Fitting an antibody to a basic patch on a HicA toxin

A surface rich in lysine, arginine and histidine poses a double problem: its charged and polar tips need partners, while its carbon stems and rings need cover. The target here, a type II toxin-antitoxin HicA family toxin from Actinomycetes, offered such a surface, mostly on helices.

Target sequence: MPVPSQPAHLSKHQRSTLRQIFQHPAGHNIGWRAVLSLLAAVGSAEERHDGKVAVTIGAQTEYFEPPRHKDITTQAVVNLRRMLTQTGYRADAAKPPAGSAP

Starting antibody Fv: VH: QVQLVQSGAELKKPGASVKLSCKASGYTFTDSIISWVKQATGQGLEWIGEIFIEDDDTYYNEKFKGRATLTADKSTSTAYMELRSLRSEDSAVYFCARTHFRGDDTIWGTGTTVTVSS VL: DIQMTQSPSSLSASVGDRVTITCKASDHIYDDLAWYQQKPGQAPRLLISGASTLHTGVPSRFSGSGTGKDYTLTISSLQPEDFATYYCQQSHKAPSTFGGGTKVEIK

Co-folded model of the target and the binder:
Amino acid sequence: MPVPSQPAHLSKHQRSTLRQIFQHPAGHNIGWRAVLSLLAAVGSAEERHDGKVAVTIGAQTEYFEPPRHKDITTQAVVNLRRMLTQTGYRADAAKPPAGSAP
Amino acid sequence: QVQLVQSGAELKKPGASVKLSCKASGYTFTDSIISWVKQATGQGLEWIGEIFIEDDDTYYNEKFKGRATLTADKSTSTAYMELRSLRSEDSAVYFCARTHFRGDDTIWGTGTTVTVSS
Amino acid sequence: DIQMTQSPSSLSASVGDRVTITCKASDHIYDDLAWYQQKPGQAPRLLISGASTLHTGVPSRFSGSGTGKDYTLTISSLQPEDFATYYCQQSHKAPSTFGGGTKVEIK
């Protein structure tokens, strides 16, 4: 799954979702569809036949269960935050870090 | 309440530049994304670009990249679009539109007619 | 770029008719779709955001539906003030793009 070689330009909704993922406390009704939209810009999400989703951000791939309701779990938020942080994303940045995509 | 007042009509020759303004009132300007949209007479809508007022981040439709520049002046709550190297096909009504960063409510300005003729 | 294919390009209808307008995106847009109404000489007016959320002050005869790539605007009982041109817009991926428009005319 290719990672963009240039900084991704995040839409308004994608920027909002990124900020929600980094909020403390977590769990403020972050929709799964909003997460999938963000992943279309910062990584990838591949649905598997077993119903799990392989989420890749940078060099990291982790498997997520789509929520039974529309919103992701607190554990999913924590996992996404960790993956985004390890790639250099932060709450106050709408773009990849300056050193990640010259 | 929320209003976008756009500058008046412009008559230009090919090769000239135009700078259009879009003055906002009615809420905090820095929470805004300002988009610019072209509509030629009897035609549909074409997105030119947007500016995130909070951090001045901009993105342009490739068709206009290199000719269009979006800026904003926070002290006057005014967004600007400059279009350079005008051509006859740039004749159109140009709208600004504002969306609140945390909301989905889009408010449109009244439009500015630009006419490019030799 | 994500293309938005809107259909029909025009239609004729009578007051009271149910009108359906569709937009198909060339790629998934995750419900980041708005519907606008535009009358001659006026700016567009927001009707629906997020594919299905009715904007404040818009009559309930307007509704939006769809997901993925396929989206629909419905006017359940057309009124005289509804004769206008309608546009969809995706804002999922820059450049944001509009459908070609649907002109709704009186029969």
């Amino acid at each position: 799954m290719p990672v963009p070689s240039q900084p991704a330009h995040l839409s308004k909704h994608q920027r909002s979702t990124l900020r929600q993922i980094f909020q403390h406390p977590a769990g403020h009704n972050i929709g799964w569809r909003a997460v999938l939209s963000l992943l279309a810009a910062v990584g990838s999400a591949e649905e598997r036949h077993d119903g799990k989703v392989a989420v890749t951000i940078g060099a990291q791939t982790e498997y997520f269960e789509p929520p039974r309701h529309k919103d992701i779990t607190t554990q999913a938020v924590v996992n996404l935050r960790r993956m985004l942080t390890q790639t250099g994303y932060r709450a106050d940045a709408a773009k990849p870090p300056a050193g990640s995509a010259p | 309440q929320v209003q976008l007042v756009q500058s008046g009509a412009e008559l230009k020759k090919p090769g000239a530049s135009v700078k259009l303004s879009c003055k906002a009132s009615g809420y905090t300007f820095t929470d805004s994304i300002i988009s610019w949209v072209k509509q030629a007479t009897g035609q549909g809508l074409e997105w030119i670009g947007e500016i995130f007022i909070e951090d001045d981040d901009t993105y342009y439709n490739e068709k206009f990249k290199g000719r269009a520049t979006l800026t904003a002046d926070k002290s006057t709550s005014t967004a600007y679009m400059e279009l350079r190297s005008l051509r006859s096909e740039d004749s159109a009504v140009y709208f600004c539109a504002r969306t609140h960063f945390r909301g989905d409510d889009t408010i449109w300005g009244t439009g500015t007619t630009v006419t490019v003729s030799s | 770029d994500i293309q938005m294919t809107q259909s029909p390009s025009s239609l004729s209808a009578s007051v009271g008719d149910r009108v359906t307008i569709t937009c198909k995106a060339s790629d998934h847009i995750y419900d980041d779709l708005a519907w606008y109404q535009q009358k001659p000489g006026q700016a567009p007016r927001l009707l629906i955001s997020g594919a299905s959320t009715l904007h404040t002050g818009v009559p309930s005869r307007f509704s939006g539906s769809g997901t993925g790539k396929d989206y629909t605007l419905t006017i359940s009982s057309l009124q005289p003030e509804d004769f206008a041109t309608y546009y969809c817009q995706q804002s999922h991926k820059a450049p944001s793009t509009f459908g070609g428009g649907t002109k709704v005319e009186i029969k």

Antibody residues are marked HC (heavy chain) or LC (light chain) and numbered sequentially along each; unmarked residues are the target's. All structures and binding effects were computed, not measured.

Initially, HC loops surrounded K12, R15 and R19 with acidic and aromatic side chains, while the LC met H13 and the stretch from R33 to A40. This design served as the current lead until a mutant outperformed it.

1. With HC F to L at position 52 and Y to F at position 59, the antibody was predicted to bind far less avidly. HC F52 had rested against K12 and R15, and HC Y59 against H9. No reliable pose emerged, so the loss of either a flat ring or a hydroxyl could have been responsible.

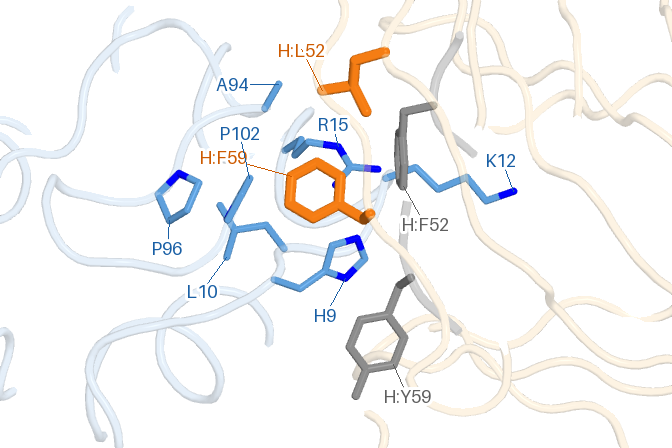
HC F to L at position 52 and Y to F at position 59 near H9, K12 and R15, with old side chains gray, new ones orange and target residues blue. These views use one predicted model apiece and draw its polar contacts as dashes; a bond that most other predictions lack is treated as absent in the text.

2. The predicted consequence of HC F to N at position 52 and G to V at position 103 was greatly weakened binding. The model found no convincing placement. Asparagine offers little cover for K12 and R15, and branched valine may have strained the backbone where HC G103 had hydrogen-bonded to K12.

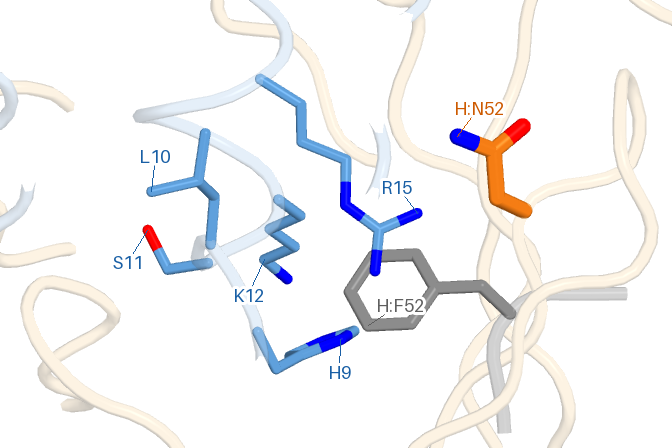
HC F to N at position 52, near K12 and R15.

3. For HC D to Y at position 57 and Y to N at position 59, expected affinity was severely compromised. The aspartate had formed a salt bridge with R15 and touched K95, while the tyrosine had covered H9. Without a trustworthy pose, the two replacements could not be judged separately.

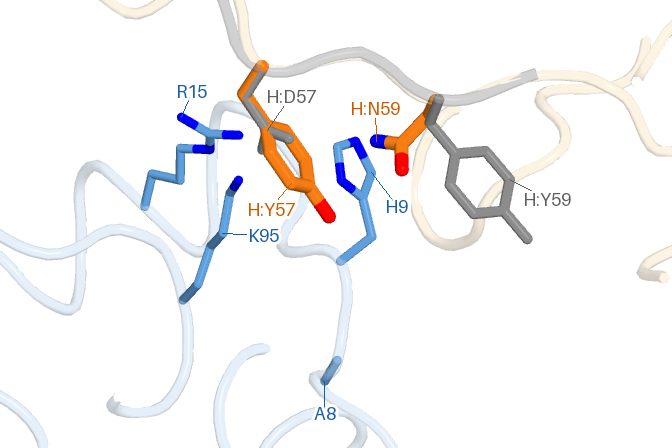
HC D to Y at position 57 and Y to N at position 59, overlaid on the earlier pose near H9, R15 and K95.

4. The mutant with HC Y to Q at position 59 and LC D to G at position 31 probably bound far worse, by the model's estimate. It gave up both the ring against H9 and a salt bridge to R33, and its position on the target became uncertain.

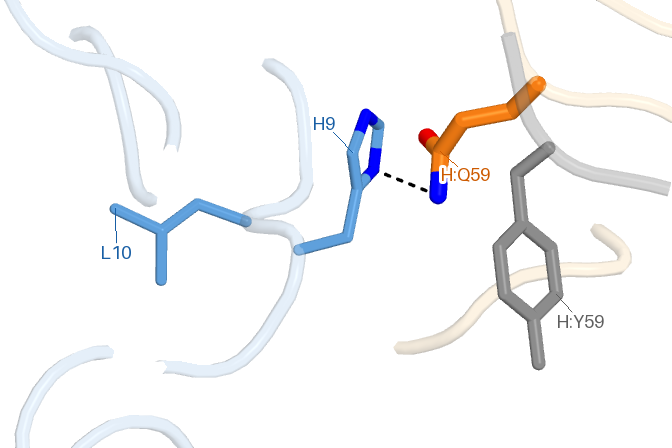
HC Y to Q at position 59, beside H9 and L10.

5. With HC D to Y at position 57, HC F to Q at position 101 and LC A to R at position 94, modelled binding fell sharply. No dependable pose remained. HC F101 had spanned R15, S16 and R19, while LC A94 had lacked a steady contact. Removing that ring and an acid while adding positive charge plausibly suited this basic surface poorly.

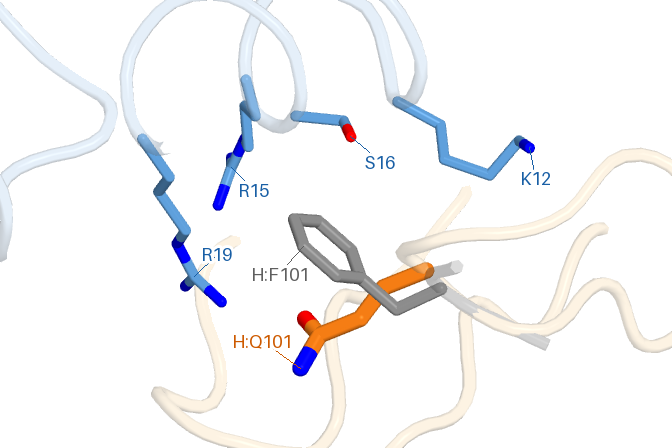
HC F to Q at position 101, overlaid on the earlier pose near R15, S16 and R19.

6. HC G to S at position 103 and LC D to F at position 32 greatly strengthened predicted binding. The serine kept the backbone hydrogen bond to K12. The phenylalanine traded aspartate's hydrogen bond to H13 for broader packing across H13, A34 and S37. H13 also lost its bond to HC D104 but gained one to LC S91, and the LC H92 backbone bonded to Q14. Better cover may explain the gain, though neither replacement was tested alone. This became the current lead.

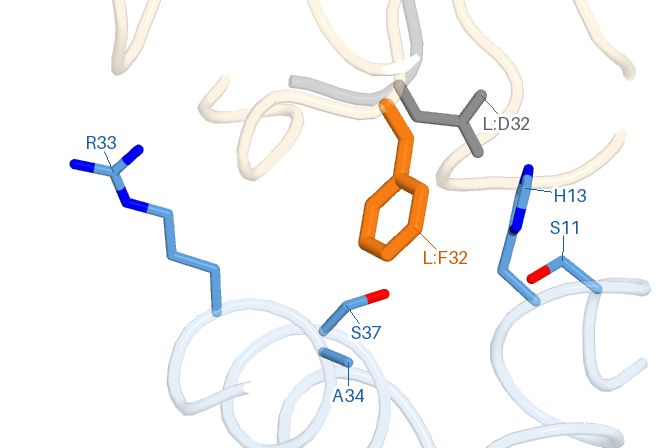
LC D to F at position 32, near H13, A34 and S37.

7. Expected affinity was badly compromised by HC D to N at position 55, HC D to G at position 57 and LC S to I at position 91. Both aspartates' salt bridges to R15 vanished, and isoleucine packed against H13 where serine had hydrogen-bonded. The pose shifted: HC N55 bonded to the P96 backbone, HC F52 leaned on P96, and HC G57 grazed that region. These contacts apparently could not replace the lost pairings.

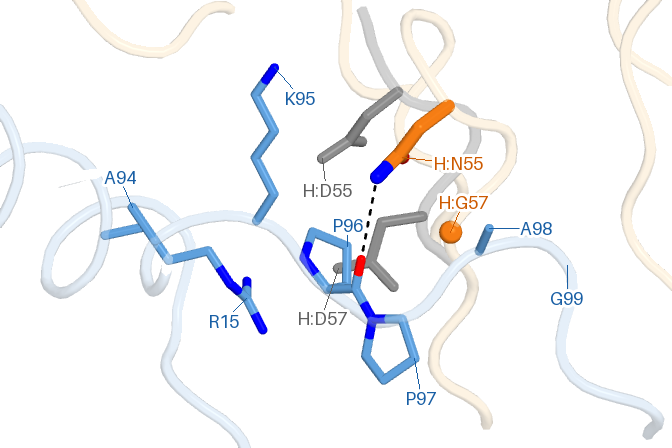
HC D to N at position 55 and D to G at position 57, near R15 and P96.

8. The mutant with LC F to Y at position 32 and A to P at position 94 was predicted to bind better. Tyrosine retained H13 and S37 but lost A34. Proline settled against S11, whereas alanine had only brushed H9, and its ring may also have stiffened the loop. The pair entered the current lead together.

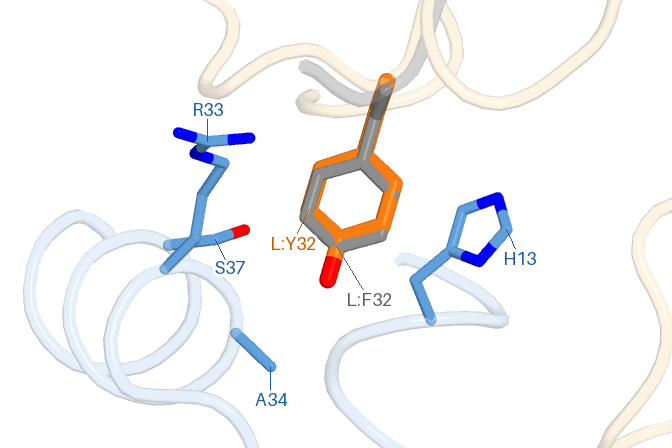
LC F to Y at position 32, near H13, A34 and S37.

9. With HC F to K at position 52 and LC Y to I at position 30, the antibody was expected to bind much less avidly. Lysine put positive charge where a ring had covered K12 and R15, and isoleucine replaced the ring lying along R33, L36, S37 and A40. Repulsion or poorer packing may explain why no credible pose appeared.

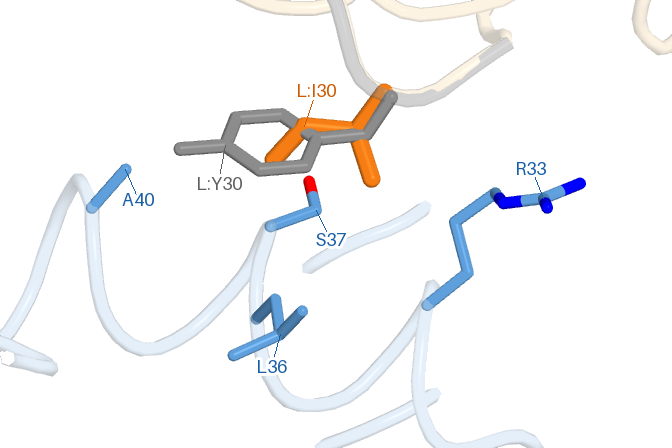
LC Y to I at position 30, overlaid on the earlier pose near R33, L36, S37 and A40.

10. The computed consequence of LC Y to F at position 30 and D to G at position 31 was much weaker binding. The complex could not be placed reliably. Phenylalanine preserved the ring, so suspicion fell on the lost salt bridge to R33, as in mutant 4, although the missing hydroxyl could also have mattered.

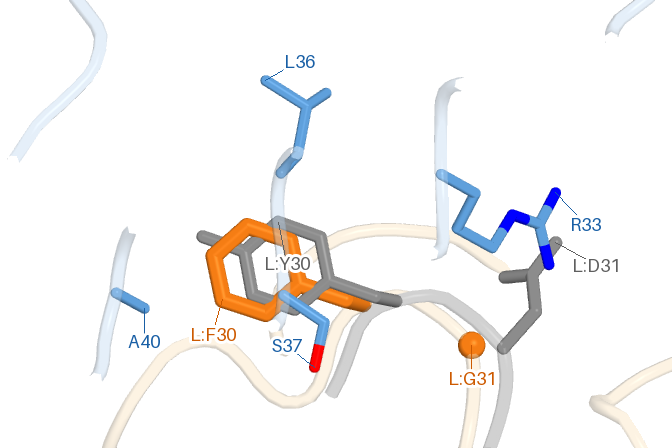
LC Y to F at position 30 and D to G at position 31, near R33 and S37.

11. Predicted affinity improved with HC H to P at position 100, HC R to Y at position 102 and LC Y to F at position 32. Proline kept the backbone hydrogen bond to K12. Tyrosine packed against S16 and Q20, where arginine had merely skimmed Q23, and phenylalanine recovered A34. HC D104 bonded to H13 again, while HC F101 lost a backbone bond to S16 and LC D31 lost its packing against R33. Wider cover and less positive charge may both have helped. All three replacements joined the current lead.

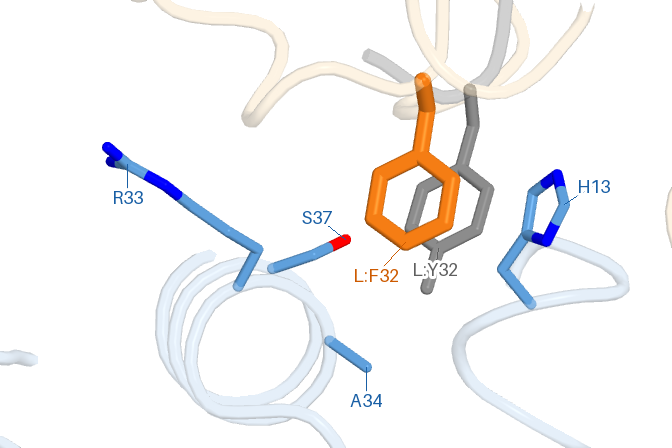
LC Y to F at position 32, near H13, A34 and S37.

12. The mutant with HC D to N at position 57 and T to N at position 58 probably bound about equally, according to the model. HC N57 gave up the salt bridge and only lightly touched R15, while HC position 58 stayed marginal to H9. That bridge thus seemed dispensable, perhaps because HC D55 remained. The current lead was kept.

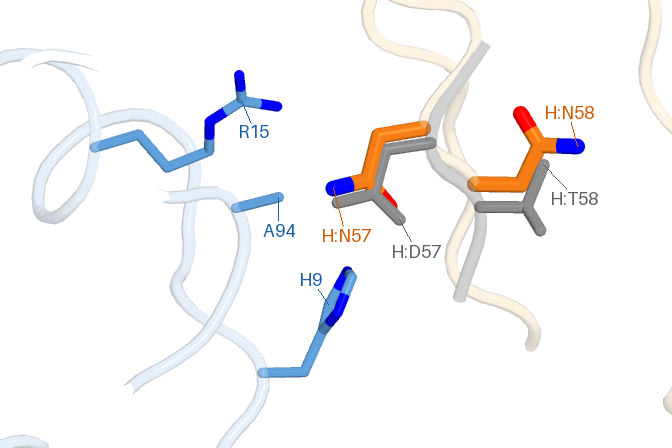
HC D to N at position 57 and T to N at position 58, near H9 and R15.

13. With HC I to T at position 33, E to S at position 50 and Y to D at position 59, the antibody was predicted to bind less avidly. Threonine scarcely reached K12, which isoleucine had packed against. Aspartate still touched H9 and added a hydrogen bond, and neither residue at HC position 50 held a steady contact. Thinner cover of K12 was one possible cause.

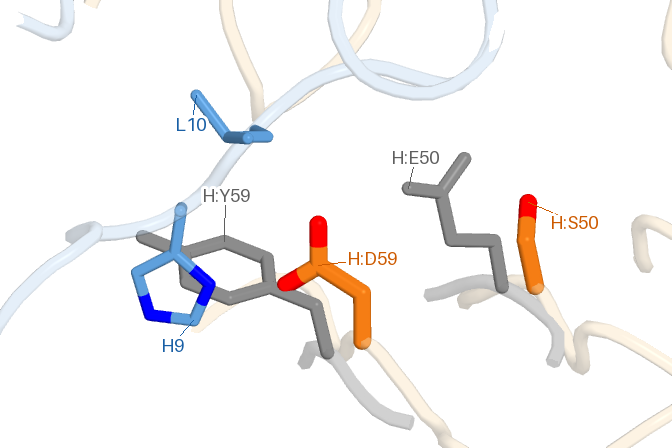
HC Y to D at position 59 and E to S at position 50, with H9 and L10.

14. LC F to K at position 32 and P to S at position 94 drastically weakened modelled binding, leaving no clear pose. Lysine replaced the ring covering H13, A34 and S37, plausibly bringing unwelcome charge near R33, while serine removed the proline that had rested on S11.

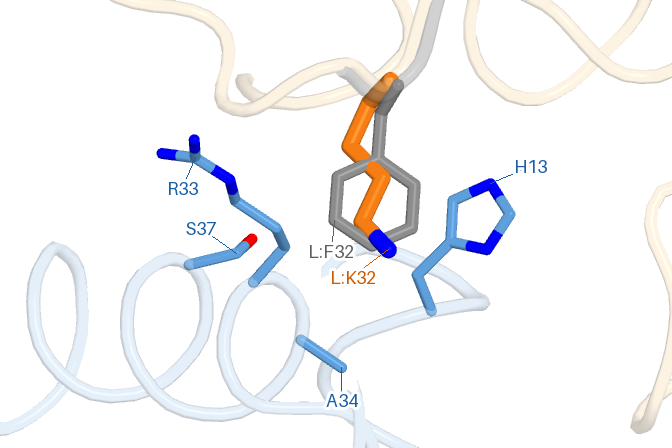
LC F to K at position 32, overlaid on the earlier pose near H13, R33 and S37.

15. For HC T to S at position 58, HC F to I at position 101 and LC Y to G at position 30, expected affinity was heavily compromised. The pose was again unresolved. HC T58 had been peripheral, so the likelier cause was losing the rings over K12, R15, S16 and R19 and over L36, S37 and A40.

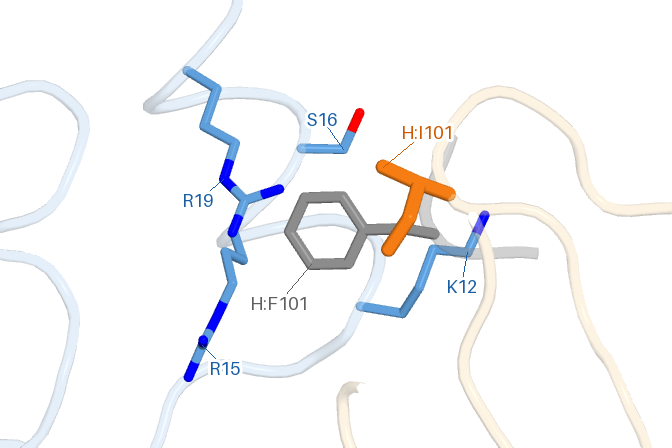
HC F to I at position 101, near K12, R15, S16 and R19.

Mutant 11 was the best overall, with a confidently modelled interface and far better predicted binding than the start. It retained HC P100, Y102 and S103, and LC F32 and P94.

Final sequence: VH: QVQLVQSGAELKKPGASVKLSCKASGYTFTDSIISWVKQATGQGLEWIGEIFIEDDDTYYNEKFKGRATLTADKSTSTAYMELRSLRSEDSAVYFCARTPFYSDDTIWGTGTTVTVSS VL: DIQMTQSPSSLSASVGDRVTITCKASDHIYDFLAWYQQKPGQAPRLLISGASTLHTGVPSRFSGSGTGKDYTLTISSLQPEDFATYYCQQSHKPPSTFGGGTKVEIK

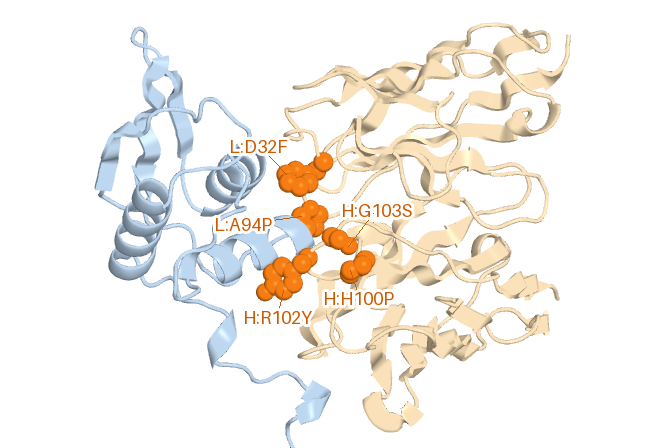
The final complex, with the target pale blue, the antibody pale orange and side chains that differ from the start as orange spheres.

The predictions favored aromatic cover bordered by acids, although every replacement was tested alongside others. On the HC, that meant F52 and F101 over K12 and R15, I33 against K12, Y59 on H9, and Y102 on S16 and Q20. On the LC, it meant Y30 along L36, S37 and A40, an aromatic ring at position 32 over H13 and S37, and proline at position 94 against S11.

The favored design also paired HC D104 with K12, HC D55 with R15, HC E54 with R19 and LC D31 with R33. Backbone bonds from HC P100 and S103 held K12, LC S91 bonded to H13, and LC H92 to S11, Q14 and S37. HC positions 57 and 58 tolerated asparagine. The predictions argued against shrinking the contact rings, stripping the acids facing R33 or both of those facing R15, and adding lysine or arginine beside this already positive surface.